Reshaping a nanobody against a Capnocytophaga DUF4286 protein

The target is a DUF4286 domain-containing protein from Capnocytophaga: MYVYNLTAVVEQSVLADWQEWFAAVYEPTLAAQEGLKVRVYKVLGAEEAQFAIHHEMSSTSDLQEFVKGQLQALVNQASKRFGEKVLFFGTTLHLNKEF

The starting binder is a nanobody of 124 residues: QVQLQESGGGLVQAGGSLRLSCTVSGRTSSNSAMGWFRQAAGKGREFVAAMDRNEKLKYHTDSVKGRFTISKDSAKNTMYLQMNSLKPEDTAVYYCAHWRLRRSVTGDGAKLNWGQGTQVTVSS

Predicted structure:
Amino acid sequence: MYVYNLTAVVEQSVLADWQEWFAAVYEPTLAAQEGLKVRVYKVLGAEEAQFAIHHEMSSTSDLQEFVKGQLQALVNQASKRFGEKVLFFGTTLHLNKEF
Amino acid sequence: QVQLQESGGGLVQAGGSLRLSCTVSGRTSSNSAMGWFRQAAGKGREFVAAMDRNEKLKYHTDSVKGRFTISKDSAKNTMYLQMNSLKPEDTAVYYCAHWRLRRSVTGDGAKLNWGQGTQVTVSS
Repeated sequence: MYVYNLTAVVEQSVLADWQEWFAAVYEPTLAAQEGLKVRVYKVLGAEEAQFAIHHEMSSTSDLQEFVKGQLQALVNQASKRFGEKVLFFGTTLHLNKEF
Repeated sequence: QVQLQESGGGLVQAGGSLRLSCTVSGRTSSNSAMGWFRQAAGKGREFVAAMDRNEKLKYHTDSVKGRFTISKDSAKNTMYLQMNSLKPEDTAVYYCAHWRLRRSVTGDGAKLNWGQGTQVTVSS
């Protein structure tokens, strides 16, 4: 299993608007993708609202295509709408061990 | 439950226009959105546009912004997608969809109710 973690750091001043966009655009875009499992975690203890969004696929090539394509389009849309008030950081992970 | 039916697809030359319609039946929640997706041959379904129930918030993907407009007629229970300045890359099956707006951080994401789709073909 491969996971693309996208961390969103959201200024309080735009949090409500960002959550509306996320529910109306981000979530349905991901729900429309076959073979994609998404988990959204709220990061505890952070000064700004932070969310870790895990995008999981079984194929690394499918994940990379999704990240370069539709996920990048979502990030670009958010950046145009929210500017620097929402920051994104991405990391690709591979499940090495589970017990 | 919610049922959706698309119409208005067809063949059009590049630069032309079409208006898609989506008739909605069944019960909708007060906190929901409706929108359009499209699927080109061999591709996944792509978000095109969405709006909330009250049309206060509208969203369009970048590639259609300024060319496509989402709207509705609440008296007719019909959502529209006005497509102007059409390009060959807009060729796809267009689906209308309905989903609840949830602000939960728990794992289950949006569950979409889909229409059957309508083909739009833009010739060069």

The site is mostly helical, spanning target residues Gln19 to Gln33 together with Gln77, Lys80 and Arg81. Nonpolar side chains, including the target's Ala23, Ala24, Val25, Pro28 and Ala32, lie alongside its acidic Glu20 and Glu27. The nanobody meets this surface with its framework and two of its three variable loops, CDR2 and CDR3.

Numbering runs sequentially along each chain and follows no antibody scheme. Residues are the binder's unless assigned to the target. Each candidate is made from the best design so far, called the parent, and compared with it. All structures, gains, losses and neutral effects here are computed estimates, not measurements.

Does predicted binding rise after changing tyrosine 59 to valine in CDR2, with leucine 101 to arginine and arginine 103 to asparagine in CDR3? No, it falls sharply. In the parent, Tyr59 rests against target Trp21, Ala24, Val25 and Arg81, Leu101 covers target Ala23 and Ala24, and Arg103 forms a salt bridge with target Glu20. The candidate cannot be placed reliably on the target. Losing the broad aromatic ring is a plausible cause, but all three replacements disturb contacts.

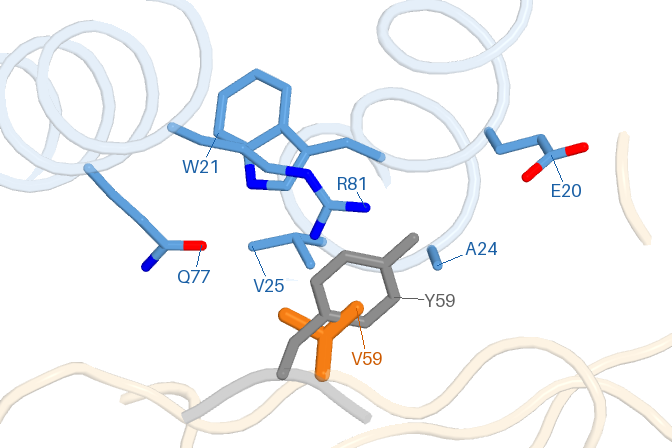
Tyrosine 59 to valine, with the old side chain gray, the new one orange, and target Glu20, Trp21, Ala24, Val25, Gln77 and Arg81 blue. These views use one predicted model apiece and draw its polar contacts as dashes; the text goes by what most predictions agree on, which may be fewer bonds.

What happens to predicted binding on changing glutamate 55 to glycine in CDR2, with arginine 103 to leucine and alanine 110 to leucine in CDR3? It holds steady, and the parent stays. Leu110 extends alanine's contact with target Glu27 to Pro28 and Ala31, while Leu103 gives up the salt bridge and only grazes the helix. Position 55 makes no lasting contact either way. A gain and a loss may be cancelling.

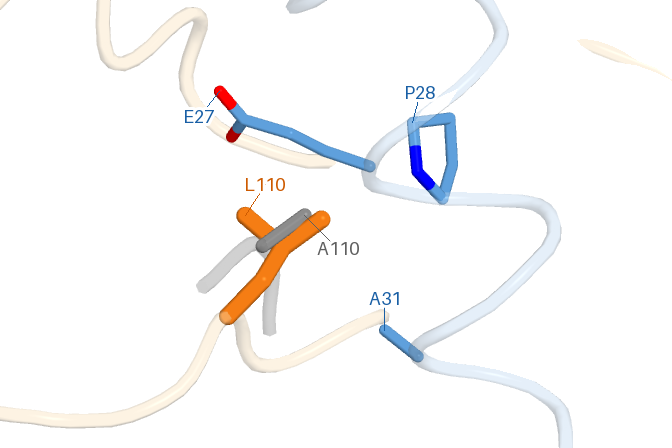
Alanine 110 to leucine, beside target Glu27, Pro28 and Ala31.

Is changing valine 105 to isoleucine, glycine 107 to tyrosine and leucine 112 to glutamine, all in CDR3, likely to harm binding? Yes, the predicted harm is large. In the parent, Val105 touches target Phe51, Leu112 lies against target Pro28, and Gly107 has no steady partner. No dependable arrangement emerges for the candidate, perhaps because polar glutamine is a poor match for proline's hydrocarbon ring.

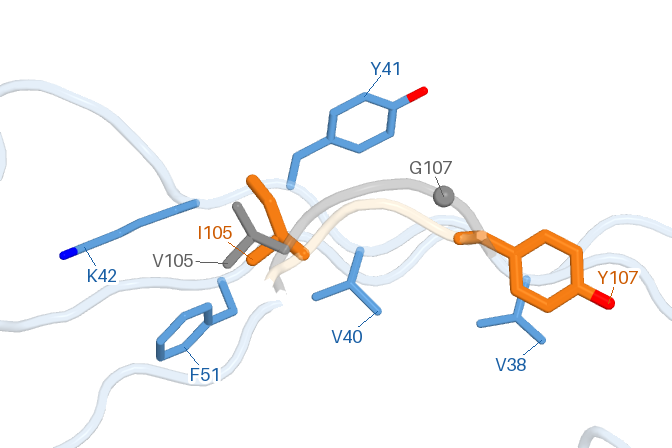
Valine 105 to isoleucine and glycine 107 to tyrosine, with target Val38, Val40, Tyr41, Lys42 and Phe51.

Does methionine 34 to leucine in CDR1 give a tighter or a looser predicted binder? Neither; it roughly matches the parent. Neither side chain engages the target. Val105 picks up contacts with target Trp18 and Phe22, without evident benefit.

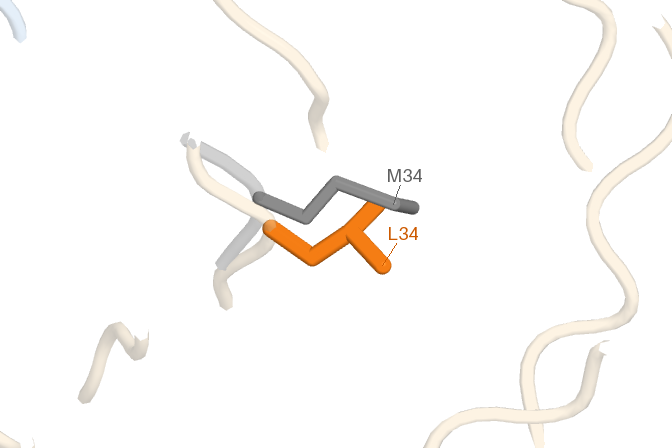
Methionine 34 to leucine, with no target residue near enough to draw.

Does computed binding rise with leucine 57 to aspartate in CDR2, plus valine 105 to phenylalanine and alanine 110 to methionine? No, it stays flat. Phe105 reaches beyond target Phe51 to Trp18, Gln19, Phe22 and Val40, and Met110 spans target Glu27, Pro28 and Ala31. Where Leu57 leaned on target Glu20, Asp57 puts one negative charge near another, though it also pairs with target Arg81. That repulsion may offset the added contacts.

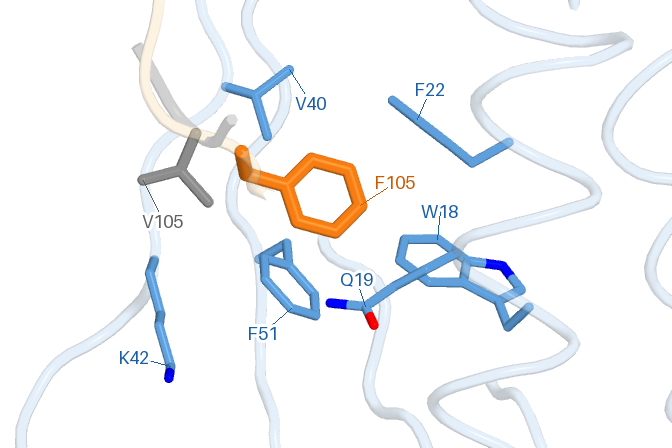
Valine 105 to phenylalanine, among target Trp18, Gln19, Phe22, Val40, Lys42 and Phe51.

What does serine 104 to glycine in CDR3 do to modelled binding? Nothing notable. Serine has no stable contact and glycine merely brushes target Gln19, which suggests that this side chain contributes little.

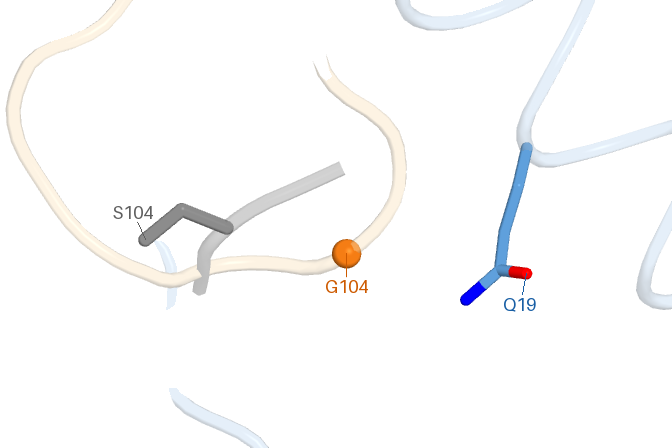
Serine 104 to glycine, near target Gln19.

Is harm expected from leucine 57 to valine, valine 105 to leucine and leucine 112 to alanine? Yes, predicted binding drops steeply. The original residues touch target Glu20, Phe51 and Pro28 respectively, and the candidate's placement is too uncertain to read new contacts. Both candidates that replace Leu112 fare badly, hinting that its nonpolar bulk matters, although neither isolates it.

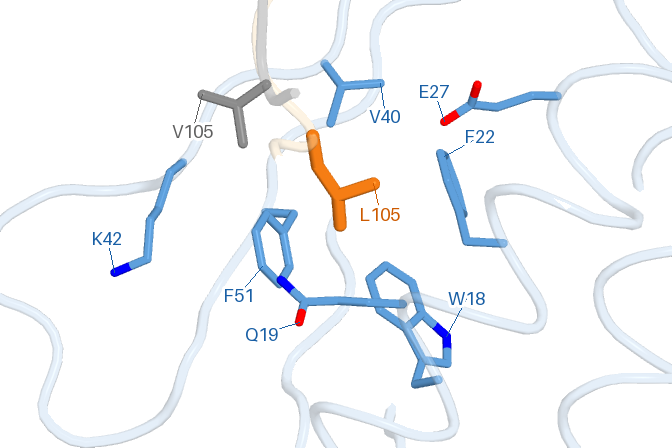
Valine 105 to leucine, with target Trp18, Gln19, Phe22, Glu27, Val40, Lys42 and Phe51.

Is the binder tighter or looser with leucine 101 to isoleucine, glycine 109 to serine and alanine 110 to aspartate, all in CDR3? Looser, by prediction. Ile101 keeps target Ala23 but loses Ala24, and position 109 skims target Glu27 as before. Asp110 loses alanine's contact with that glutamate, as might be expected of two acids. Either loss could account for the decline.

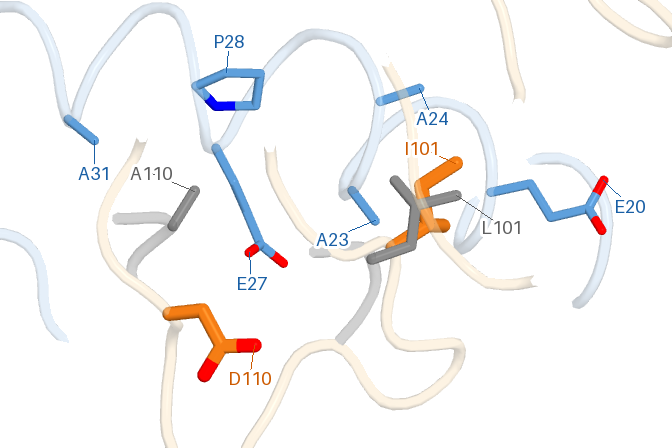
Leucine 101 to isoleucine and alanine 110 to aspartate, with target Glu20, Ala23, Ala24, Glu27, Pro28 and Ala31.

Does predicted binding rise after asparagine 54 to aspartate in CDR2? No, it stays level. Neither residue holds a contact with the target, so the added charge seems harmless here. Framework Phe37 newly touches target Thr29, to no clear effect.

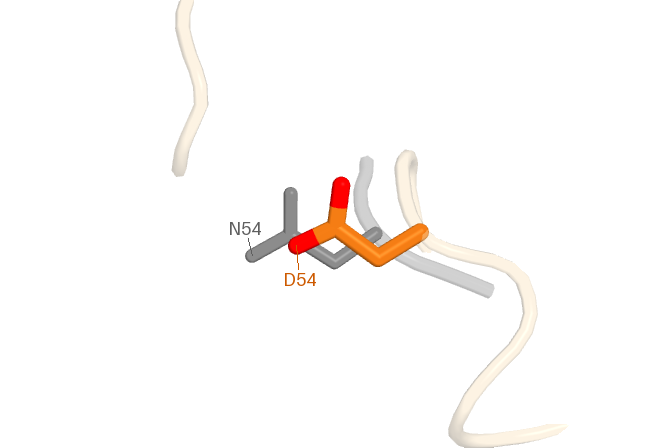
Asparagine 54 to aspartate, with no target residue within drawing range.

What do leucine 57 to tyrosine, leucine 101 to arginine and arginine 103 to histidine do to binding? They are predicted to weaken it. Tyr57 meets target Glu20 as leucine did. His103 lies against target Gln19, and Arg101 takes over the salt bridge to target Glu20 but no longer covers Ala24. Val105 also leaves target Phe51. Relocating the bridge apparently does not make up for the lost nonpolar contact.

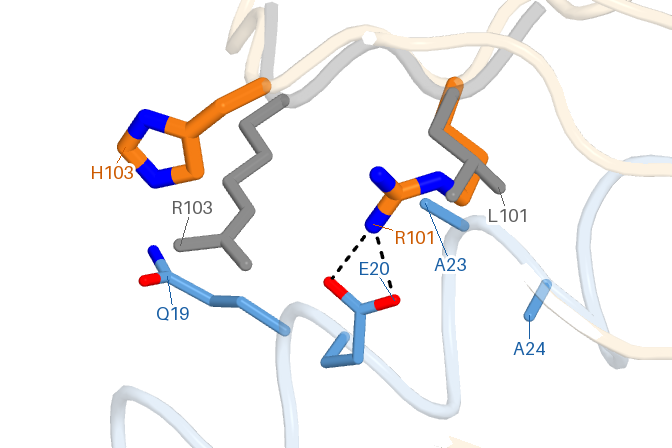
Leucine 101 to arginine and arginine 103 to histidine, beside target Gln19, Glu20, Ala23 and Ala24.

Is tyrosine 59 to leucine, with arginine 102 to isoleucine and arginine 103 to lysine in CDR3, likely to hurt? Yes, computed binding is far weaker, and no trustworthy complex results. Lysine preserves the charge that paired with target Glu20, and Arg102 only grazes target Ala23 and Glu27 in the parent. Suspicion therefore falls again on removing the ring at 59, though the other replacements may contribute.

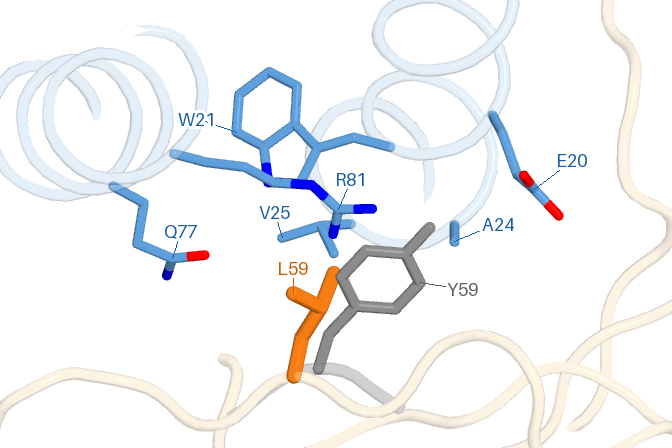
Tyrosine 59 to leucine, with target Glu20, Trp21, Ala24, Val25, Gln77 and Arg81.

Does tyrosine 59 to phenylalanine alone make a tighter or a looser binder? Neither; predicted affinity is about the same, and the starting design remains the parent. Phe59 keeps tyrosine's contacts with target Trp21, Ala24, Val25 and Arg81. Since only the hydroxyl is removed, the ring appears to do the work in this setting.

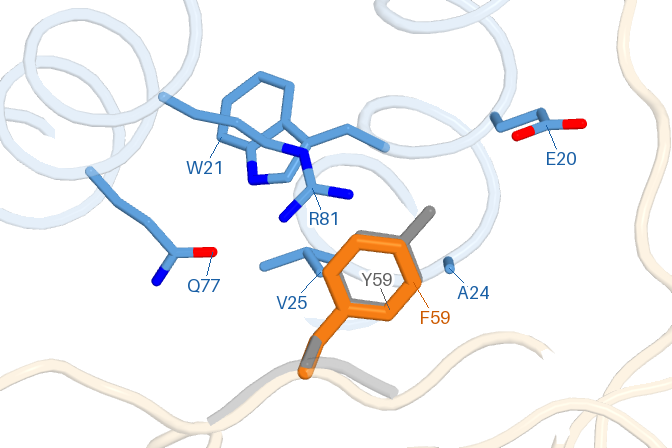
Tyrosine 59 to phenylalanine, with target Glu20, Trp21, Ala24, Val25, Gln77 and Arg81.

Does predicted binding rise after leucine 57 to serine, valine 105 to proline and alanine 110 to leucine? Yes, it rises, and this candidate becomes the parent. Ser57 has only slight contact with target Glu20, and Pro105 lets go of target Phe51. Leu110 adds target Pro28 and Ala31 to its contact with Glu27, while Trp99 in CDR3 gains target Ala24. Fuller coverage of the helix may help, but Leu110 also appeared in a neutral candidate, so the credit belongs to the combination.

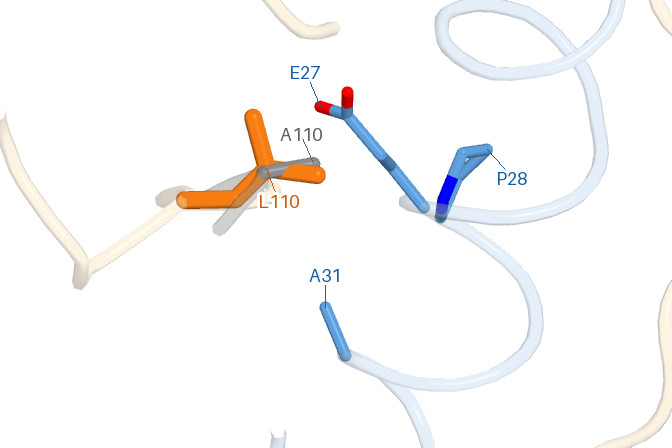
Alanine 110 to leucine, alongside target Glu27, Pro28 and Ala31.

What does arginine 103 to leucine do on its own? It strengthens predicted binding and is carried forward. In this parent, Arg103 no longer bridges to target Glu20 and just skims Gln19, whereas Leu103 settles against that glutamate. Earlier, the same replacement cost a salt bridge. Here there is none to lose, which may explain the difference.

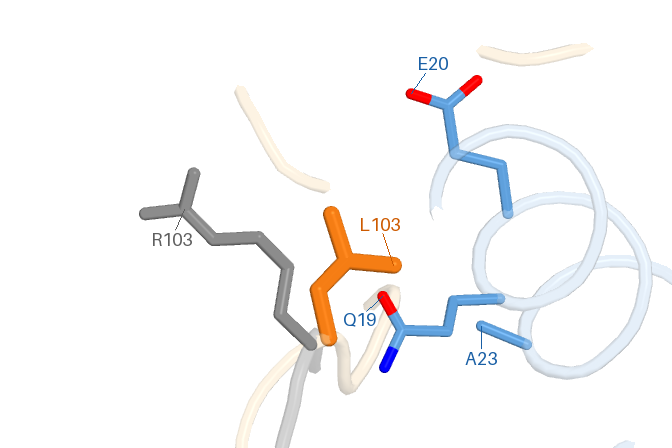
Arginine 103 to leucine, near target Gln19, Glu20 and Ala23.

Is aspartate 52 to threonine in CDR2 likely to be harmful? Yes, the predicted loss is large, and the parent stays. Asp52 has no persistent target contact, and the candidate cannot be positioned with any certainty. The contacts do not explain this result.

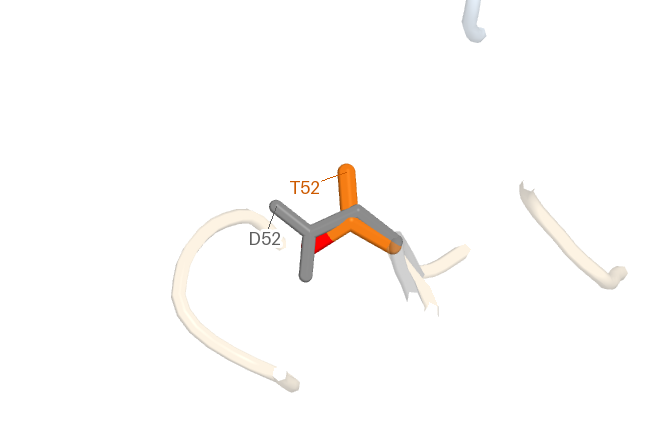
Aspartate 52 to threonine, overlaid on the parent's pose, with no target residue close enough to draw.

Is the binder tighter or looser when aspartate 52 to threonine comes with threonine 28 to valine in CDR1 and aspartate 108 to glutamate in CDR3? It is predicted to be tighter, and all three pass into the new parent. Thr52 now rests against target Glu20, and both Ser57 and Tyr59 form hydrogen bonds to that glutamate. Neutral hydroxyl groups suit a carboxylate well. Yet positions 28 and 108 have no steady target contact before or after, so why the trio helps when Thr52 alone harms remains unexplained.

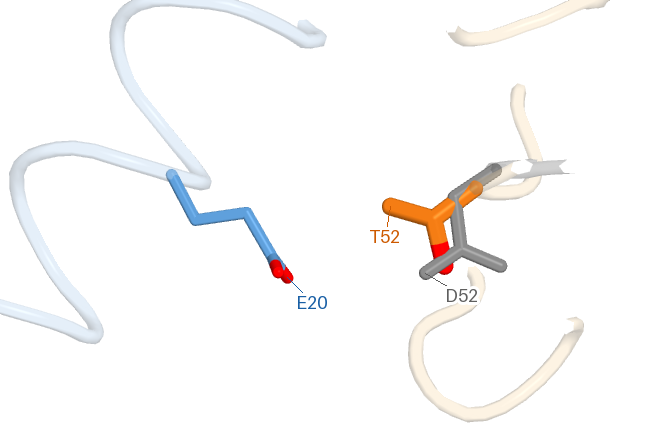
Aspartate 52 to threonine, beside target Glu20.

Does modelled binding rise with methionine 34 to leucine, serine 104 to glycine and glycine 107 to threonine? No, it stays flat, and none is kept. These loop positions make no lasting target contact in either form. Leu112 loses its contact with target Ala32 at no apparent cost.

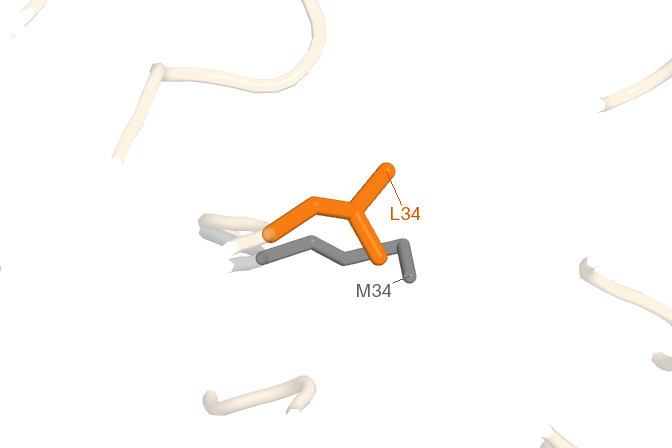
Methionine 34 to leucine, with no target residue close enough to show.

What do methionine 34 to leucine, asparagine 54 to aspartate and, in CDR3, arginine 100 to leucine do to predicted binding? It holds steady, and the parent is unchanged. None of these residues, old or new, engages the target, which probably explains why even the changes in charge matter little.

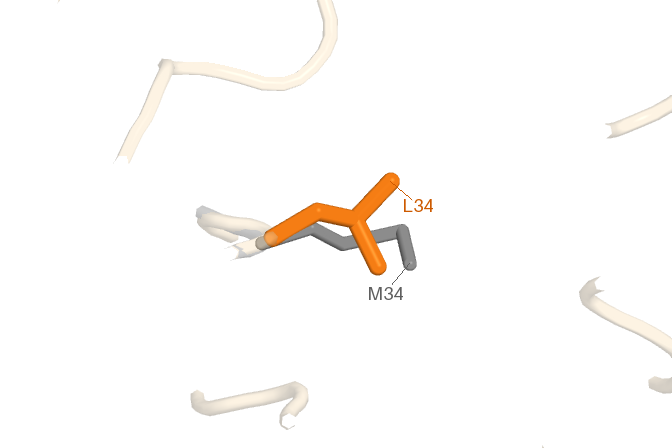
Methionine 34 to leucine, with the target too distant to draw.

Is harm likely from serine 57 to threonine, leucine 101 to phenylalanine and leucine 110 to phenylalanine? Yes, binding is predicted to be much weaker. Thr57 keeps the hydrogen bond to target Glu20, Phe101 still covers target Ala23 and Ala24, and Phe110 still meets target Glu27, Pro28 and Ala31. Tyr59 even gains a hydrogen bond to the backbone of target Trp21. However, the parent's salt bridge from Arg102 to target Glu27 disappears. The larger rings may fit the helix less comfortably and displace it, though the contacts only partly explain so large a drop.

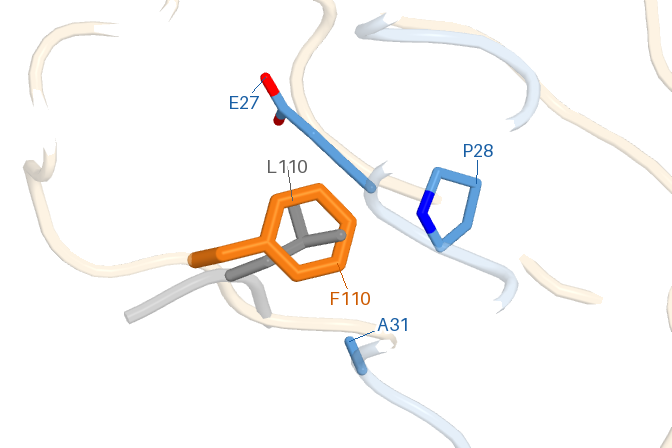
Leucine 110 to phenylalanine, beside target Glu27, Pro28 and Ala31.

The best design overall carries threonine 28 to valine, aspartate 52 to threonine, leucine 57 to serine, arginine 103 to leucine, valine 105 to proline, aspartate 108 to glutamate and alanine 110 to leucine. It is predicted to bind far better than the start, and its interface is modelled with confidence.

Its sequence is: QVQLQESGGGLVQAGGSLRLSCTVSGRVSSNSAMGWFRQAAGKGREFVAAMTRNEKSKYHTDSVKGRFTISKDSAKNTMYLQMNSLKPEDTAVYYCAHWRLRLSPTGEGLKLNWGQGTQVTVSS

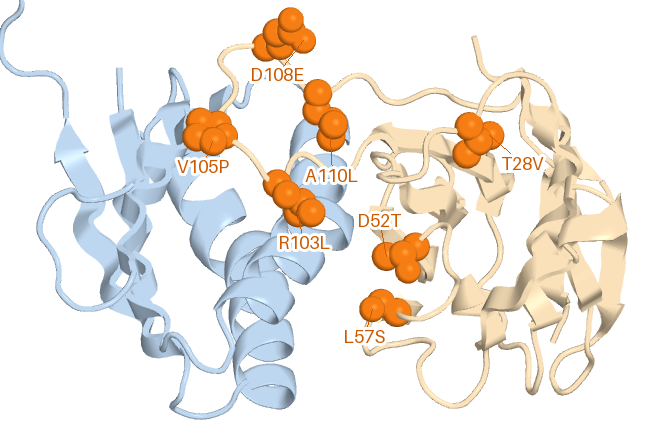
The whole final complex, with the target pale blue, the binder pale orange, and side chains that differ from the start as orange spheres.

Against this target, the predictions favor nonpolar cover along the helix. Leucines at 101, 110 and 112 lie over target Ala23, Ala24, Pro28, Ala31 and Ala32, and an aromatic ring at 59 spans target Trp21, Ala24, Val25 and Arg81. Trp99 and framework Phe37, Phe47 and Trp114 complete this surface, although no candidate tests them.

Around that core, the favored design gives the target's charges suitable partners. Thr52, Ser57 and Tyr59 surround target Glu20, Arg102 pairs with target Glu27, and Asp62 pairs with target Lys80. Context matters, since Thr52 is favored only with its companion replacements, and Leu103 helps in a parent whose arginine has already lost its salt bridge.

The predictions disfavor combinations that remove the ring at 59, shrink Leu112 or make it polar, replace Leu101, or put aspartate or phenylalanine at 110, though none of these replacements is tried alone. Extra contact from position 105 brings no evident reward, so a close fit to the helix appears to count for more than a larger footprint.